Client: The target is the bacterial acetolactate synthase small subunit.

Target sequence: MKEEYILTVYSENHIGLLTRITNVFTRRKTNIDSLTVSESALQGVFKFTIVVHCTDAMAKKLVSQIEKQIDVLKAFYHTNDEMIFQEIALYKVPIEPIYESDKIEQIVRRAGARILEITKDYVVIEKTGHKEDTQALFEELNEFKVMQFIRSGRVALMRDPIERLSEFLKERDAFLTSLD

Starting minibinder sequence: GYKLKMIVDGDIVSVKAKDEDDLERIFEELLKDAKEVEIDVSSQEEMEVVAKILDNYPGLQIHLELN

Predicted starting complex, target first:
Amino acid sequence: MKEEYILTVYSENHIGLLTRITNVFTRRKTNIDSLTVSESALQGVFKFTIVVHCTDAMAKKLVSQIEKQIDVLKAFYHTNDEMIFQEIALYKVPIEPIYESDKIEQIVRRAGARILEITKDYVVIEKTGHKEDTQALFEELNEFKVMQFIRSGRVALMRDPIERLSEFLKERDAFLTSLD
Amino acid sequence: GYKLKMIVDGDIVSVKAKDEDDLERIFEELLKDAKEVEIDVSSQEEMEVVAKILDNYPGLQIHLELN
């Protein structure tokens, strides 16, 4: 019935759009679990990735309402099974615990992370995975008082072999031309 | 008031603000030269307030999480 949906929103401009998108969810009493905004691979196009836990009917309704907002080009919704996604996290940890035990090296190896750099003052660790994985590693490493923690946010591809934004833009151009 | 955990360009920051105007002033200082921000919010109301403020930072990479 309810499950995790990933809503993907493409827009030409995002000024004021964050507020309008969050209002769509508020009016339908649906929480936004996660919201990421960045530039897309298409220059001048911004991408919003929104994680929500709801029914399929609600996800469809949310996408429909988002598509009515000014500056929105297109919105999609998918389940996790329809997407391939990862994020990259970096952790800066003080050097002293490394001198005192093998714990950090064991944590890094067990988590499938890797050490990127060692200096006199700190070690930089990298982990690629899902948010749950990068967060779990942060919590383990924070025993040693992580100095800095940064995540890229979700990078995602559709399992569908045809890129849907590009296909939508082709269809929109064809439709507009046919109306002439 | 607002109590937020933030990560600004990798720096872990705790923010306490008495109201939305105070939060906006604090964000102006923290995000002035920032490239990215991650913010943990505890309610949909906080999500809305934070999103409204972050609309003023069009080049910023934003990650908002509800916990």
């Amino acid at each position: 019935m309810k499950e995790e949906y990933i809503l993907t929103v493409y827009s030409e401009n995002h000024i004021g759009l964050l507020t309008r998108i969050t209002n769509v969810f508020t009016r339908r009493k649906t929480n936004i679990d996660s919201l990421t905004v960045s530039e897309s691979a298409l220059q001048g196009v911004f991408k919003f990735t929104i994680v929500v836990h709801c029914t399929d009917a609600m996800a469809k309704k949310l996408v429909s309402q988002i598509e009515k907002q000014i500056d929105v080009l297109k919105a999609f919704y998918h389940t996790n099974d329809e997407m391939i996604f990862q994020e990259i996290a970096l952790y800066k940890v003080p050097i002293e615990p490394i001198y005192e035990s093998d714990k950090i090296e064991q944590i890094v190896r067990r988590a499938g992370a890797r050490i990127l750099e060692i200096t006199k003052d700190y070690v930089v660790i990298e982990k690629t995975g899902h948010k749950e994985d990068t967060q779990a590693l942060f919590e383990e490493l924070n025993e040693f008082k992580v100095m800095q923690f940064i995540r890229s946010g979700r990078v995602a591809l559709m399992r569908d072999p045809i890129e849907r934004l590009s296909e939508f833009l082709k269809e929109r151009d064809a439709f507009l031309t046919s109306l002439d | 008031g607002y109590k937020l955990k933030m990560i600004v360009d990798g720096d872990i920051v705790s923010v306490k603000a008495k109201d939305e105007d105070d939060l906006e002033r604090i964000f102006e200082e923290l995000l002035k030269d920032a490239k990215e921000v991650e913010i943990d919010v505890s309610s949909q109301e906080e999500m809305e307030v934070v999103a409204k403020i972050l609309d003023n930072y069009p080049g910023l990479q934003i990650h908002l999480e509800l916990n």

Consultant: All structures and binding changes discussed here are computational predictions, not experimental observations.

Client: What does S14->T/E38->V do to the binder?

Consultant: Predicted binding is essentially unchanged, so the starting design remains our reference for comparison. Position 38, on strand 3, trades a salt bridge with target R151 for packing against I150 and S152, while T14 only grazes target Q148. Other contacts come and go, perhaps cancelling out.

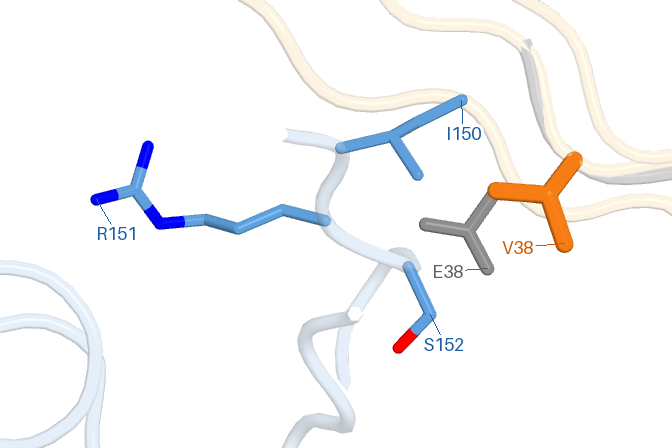
E38->V near target I150, R151 and S152, with the old binder overlaid on the new pose, the old side chain gray, the new one orange and target residues blue. The close-ups each come from a single predicted structure, whose polar contacts are dashed; the text counts only contacts that most of the models share.

Client: What about E36->L/Q44->R/D55->S/L64->F?

Consultant: Predicted binding is sharply reduced, and the model cannot place the binder reliably. In the reference, D55 on helix 2 hydrogen-bonds to the backbone of target G16, L18 and T19, where a helix begins. Short, neutral serine probably replaces it poorly, though any of the substitutions could contribute.

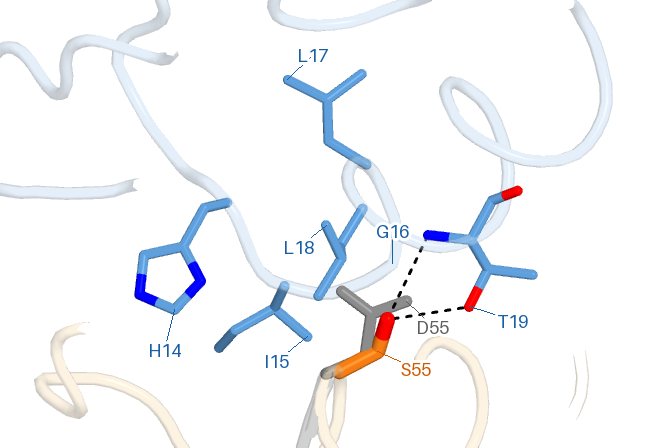
D55->S beside target G16, L18 and T19.

Client: And D55->L/L64->E?

Consultant: This mutant is far less likely to bind, by the model, and has no trustworthy pose. Leucine cannot make D55's side-chain hydrogen bonds, and E64 puts a charge where binder strand 4 pairs with hydrophobic target L35. Either could be costly.

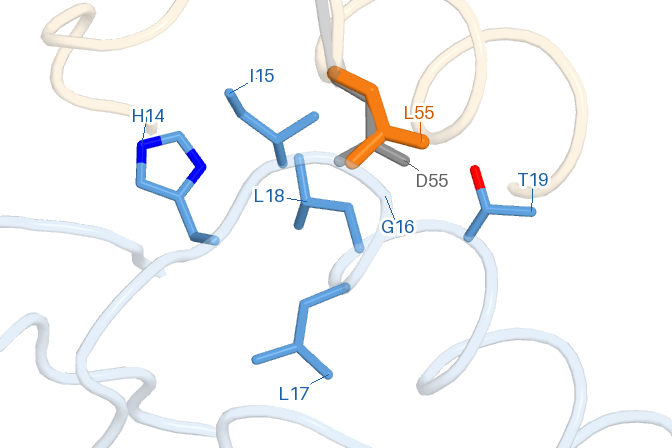
D55->L, overlaid on the earlier design's pose, near target G16, L18 and T19.

Client: How does P58->V/I62->F fare?

Consultant: Expected affinity stays about the same, and the reference stands. In a binder loop, V58 rests against target I15. F62 keeps strand 4's backbone bond to target V37 and also reaches L18 and L35. Lost contacts with target I150 and S34 may offset that extra packing.

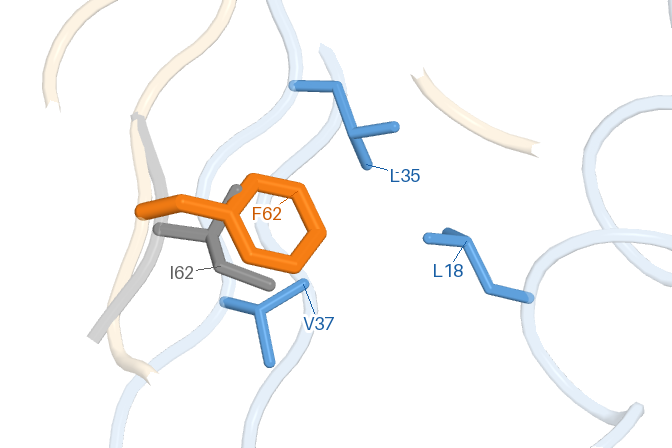
I62->F among target L18, L35 and V37.

Client: What happens with E29->Y/E38->V/D40->N/Q61->E?

Consultant: Predicted binding is improved, making this the new reference. On strand 3, V38 gives up the salt bridge to lie against target I150. N40, unlike D40, engages target I150 and hydrogen-bonds to R151's backbone. E61 still touches target S38 but loses the bond to S152, and position 29 makes no lasting contact either way. Since V38 also appears in a neutral mutant, N40 is a plausible contributor, but nothing isolates it.

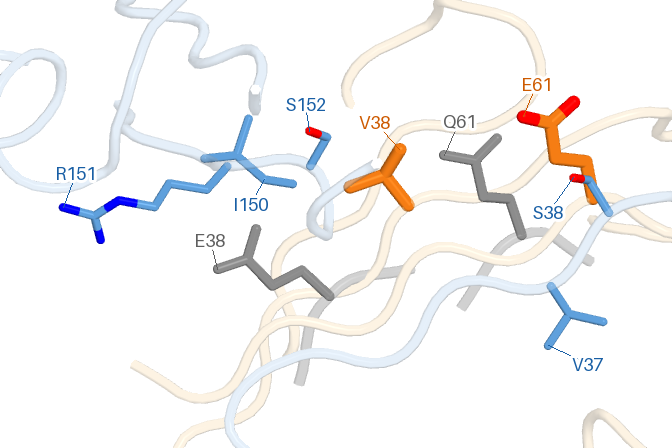
Q61->E/E38->V with target S38, I150, R151 and S152.

Client: What about Q44->Y/G59->H?

Consultant: That pair is expected to reduce affinity. On helix 2, Q44 hydrogen-bonds to target I32's backbone; tyrosine bonds to T22's instead, and binder L66 loses its packing against I32. H59 merely brushes target H14. The ring may crowd its neighbors, or the loop may need glycine's flexibility.

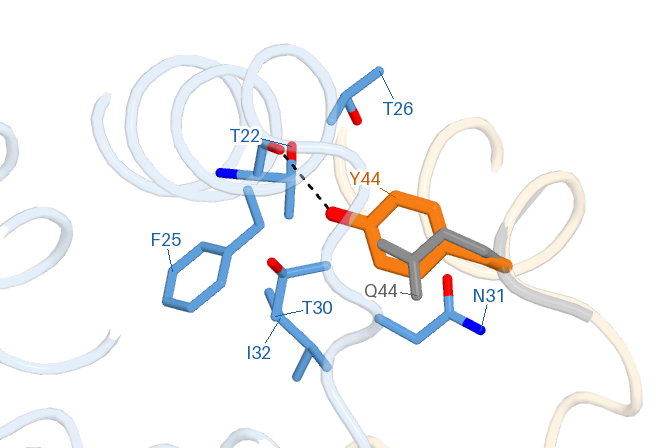
Q44->Y near target T22, T26, N31 and I32.

Client: And A51->Q/E65->Y/L66->Y?

Consultant: These are expected to hurt badly, and no dependable complex emerges. In the reference, A51 sits against target L18, E65 forms a salt bridge with target K131, and L66 lies along target N31 to D33. Larger side chains may not fit, and tyrosine cannot keep the salt bridge.

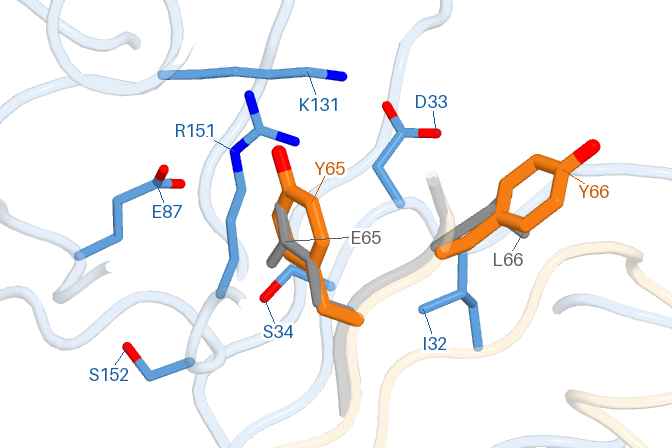
E65->Y/L66->Y near target D33, S34, K131 and R151.

Client: What does K5->P/L66->N do?

Consultant: It is expected to enhance affinity, and becomes the reference. On strand 1, P5 settles against target I150, which lysine only skims. N66 keeps the backbone pairing with target D33 and adds a hydrogen bond to I32's backbone, while binder E65 gains a salt bridge with target R151. Either substitution could be responsible.

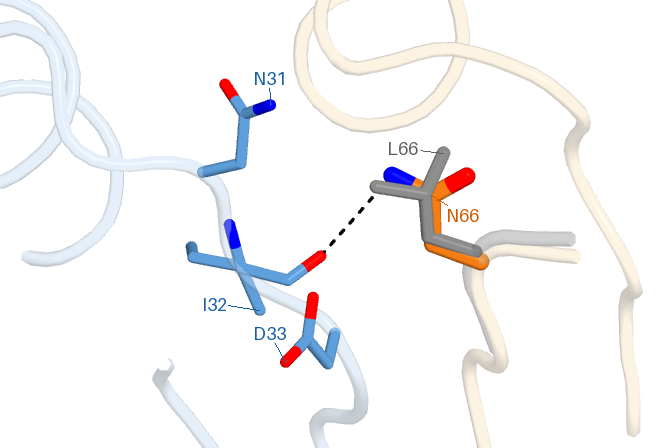
L66->N beside target N31, I32 and D33.

Client: How about A51->Y/E61->Q?

Consultant: Predicted binding drops steeply. Where alanine meets target L18, tyrosine contacts T22 and I32 instead, and binder E48 loses its hold on target T26. Position 61 touches target S38 either way, so the likelier cause is a bulky ring displacing helix 2.

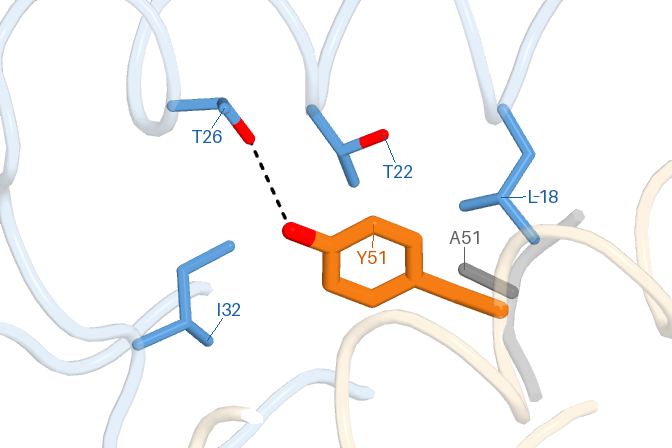
A51->Y among target L18, T22, T26 and I32.

Client: And D55->A/L60->V?

Consultant: Expected affinity is greatly reduced. A55 retains contact with target G16 but loses the hydrogen bonds to L18 and T19. Binder position 60 is peripheral before and after, which points toward the missing carboxylate.

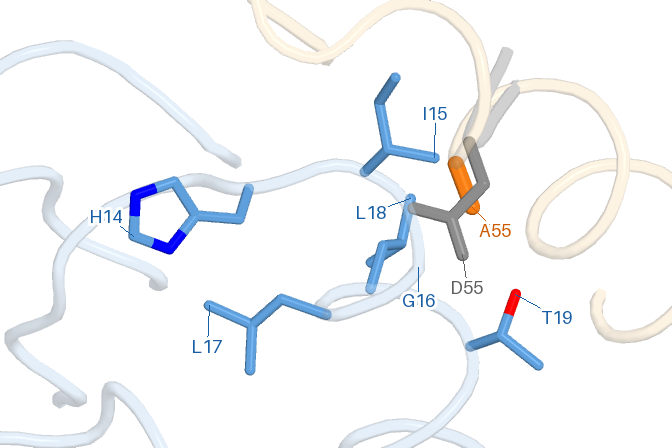
D55->A next to target G16, L18 and T19.

Client: What comes of I62->S/L64->K?

Consultant: The model finds binding much less likely and settles on no reliable arrangement. The reference's I62 and L64 cover target V37 and L35, a hydrophobic patch that a small polar residue and a charged one probably suit poorly.

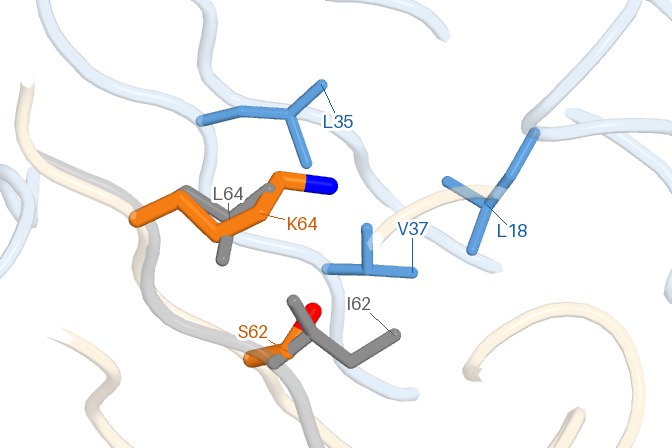
L64->K/I62->S with target L18, L35 and V37.

Client: What about E48->R/L60->K/I62->M/L64->F?

Consultant: Predicted binding is reduced. Strand 4 stays paired and F64 reaches target L18, but M62 loses the packing against target V37. R48 drops the hydrogen bond to target T26, and K60 stays peripheral. Shape may matter as well as hydrophobicity, though the effects cannot be separated.

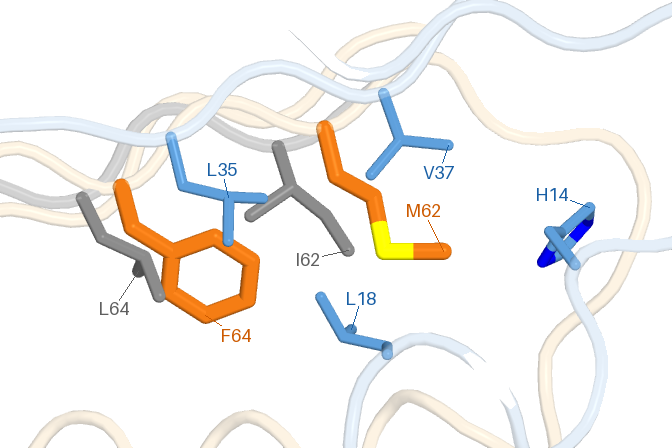
L64->F/I62->M near target L18, L35 and V37.

Client: And D55->N/E61->L/N66->H?

Consultant: This is expected to hurt greatly. N55 hydrogen-bonds to target T19 but no longer to G16 or L18. L61 still meets target S38, while H66 exchanges a bond to target I32 for one to K131. Asparagine nearly matches aspartate in shape, suggesting that the charge matters, although the other substitutions may share the blame.

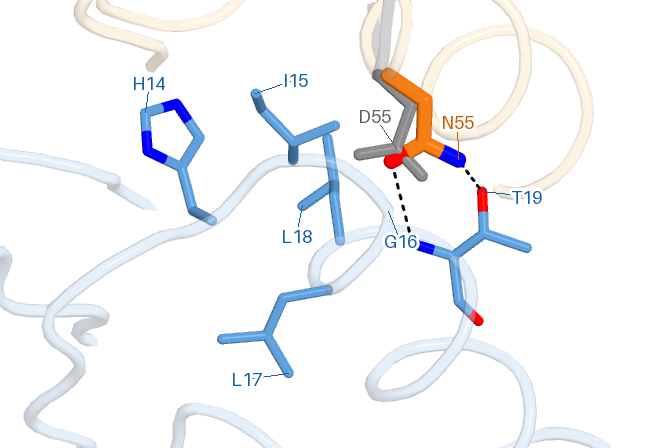
D55->N alongside target G16, L18 and T19.

Client: How does I12->Y/N40->D/Y57->H/L64->P fare?

Consultant: Predicted affinity falls a long way, with no credible pose to inspect. Proline lacks a backbone NH, so P64 probably disrupts pairing with target L35. The binder's I12 contact with target L90 and N40 bond to target R151 are also at risk; Y57 has little contact to lose.

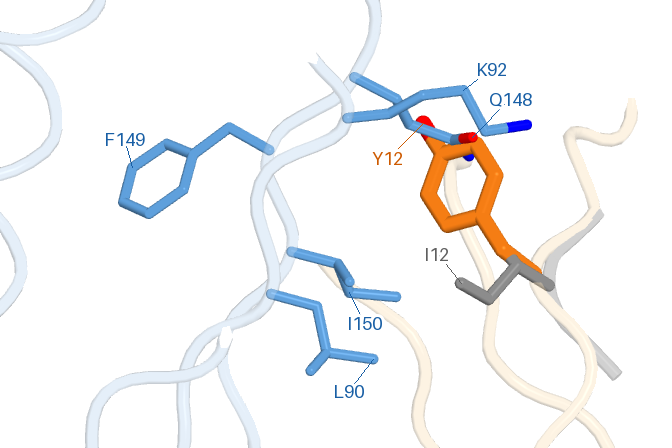
I12->Y, overlaid on the earlier design's pose, near target L90, Q148 and I150.

Client: What about D11->K/E28->S/E48->V?

Consultant: These are expected to help, and the mutant becomes the reference. The contacts do not explain why. Binder positions 11 and 28 have no stable target partner before or after, and V48 gives up a hydrogen bond to target T26, only grazing it and T22.

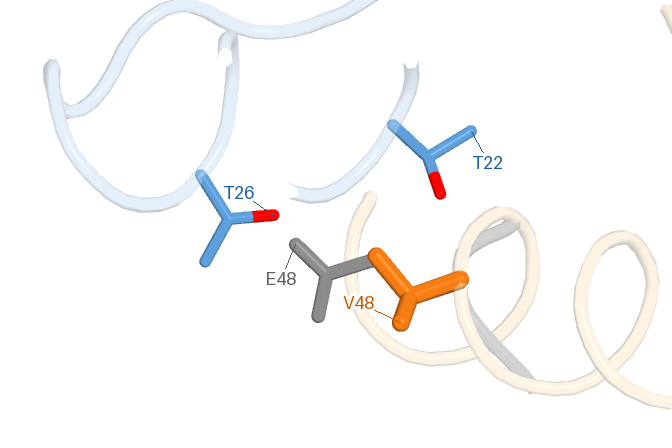
E48->V near target T22 and T26.

Client: And Q44->R/D55->Y/L60->G/I62->K?

Consultant: Binding is far less likely, by the model, and the binder's placement is uncertain. Tyrosine removes the carboxylate facing target G16, L18 and T19, while lysine brings charge to the position covering target V37. Both are plausible causes, as is losing Q44's bond to target I32.

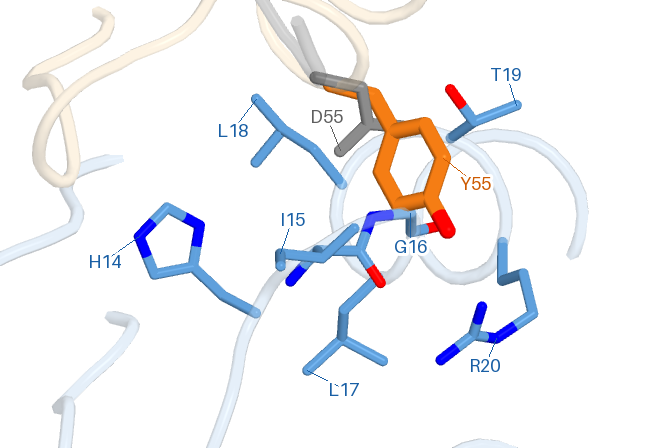
D55->Y, overlaid on the earlier design's pose, beside target G16, L18 and T19.

Client: Which design is best overall?

Consultant: The one carrying K5->P/D11->K/E28->S/E29->Y/E38->V/D40->N/E48->V/Q61->E/L66->N. Its predicted binding is greatly improved over the start, and its interface is modelled with confidence.

Final sequence: GYKLPMIVDGKIVSVKAKDEDDLERIFSYLLKDAKEVVINVSSQEEMVVVAKILDNYPGLEIHLENN

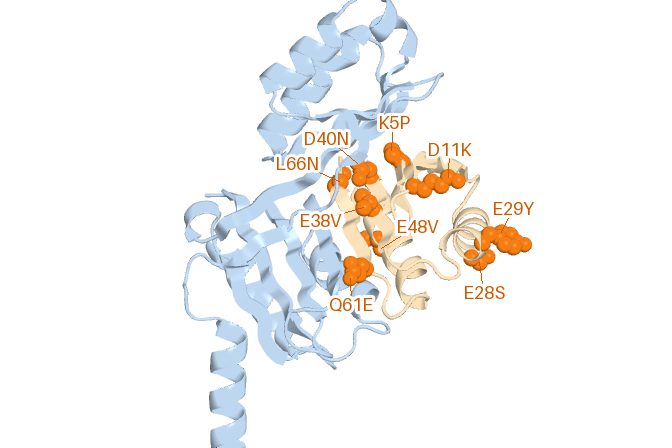
The final complex, with the target pale blue, the binder pale orange and side chains that differ from the start as orange spheres.

Client: So what does this target want from a binder?

Consultant: The predictions favor a strand whose positions 62, 64 and 66 pair with the backbone of target V37, L35 and D33, with hydrophobic I62 and L64 and room for polar N66. On helix 2, they favor Q44 bonding to target I32, small A51 against target L18, and D55, whose negative charge suits the exposed backbone NH groups at the start of a target helix. Every mutant replacing D55 has much weaker predicted binding. At another patch, binder P5, I7, V38 and N40 gather around target I150, with N40's amide well suited to bonding R151's backbone.

Because substitutions always come in groups, these preferences are inferences. They argue against replacing D55, adding bulk at 51, putting polar or charged side chains at 62 or 64, and interrupting strand 4 with proline.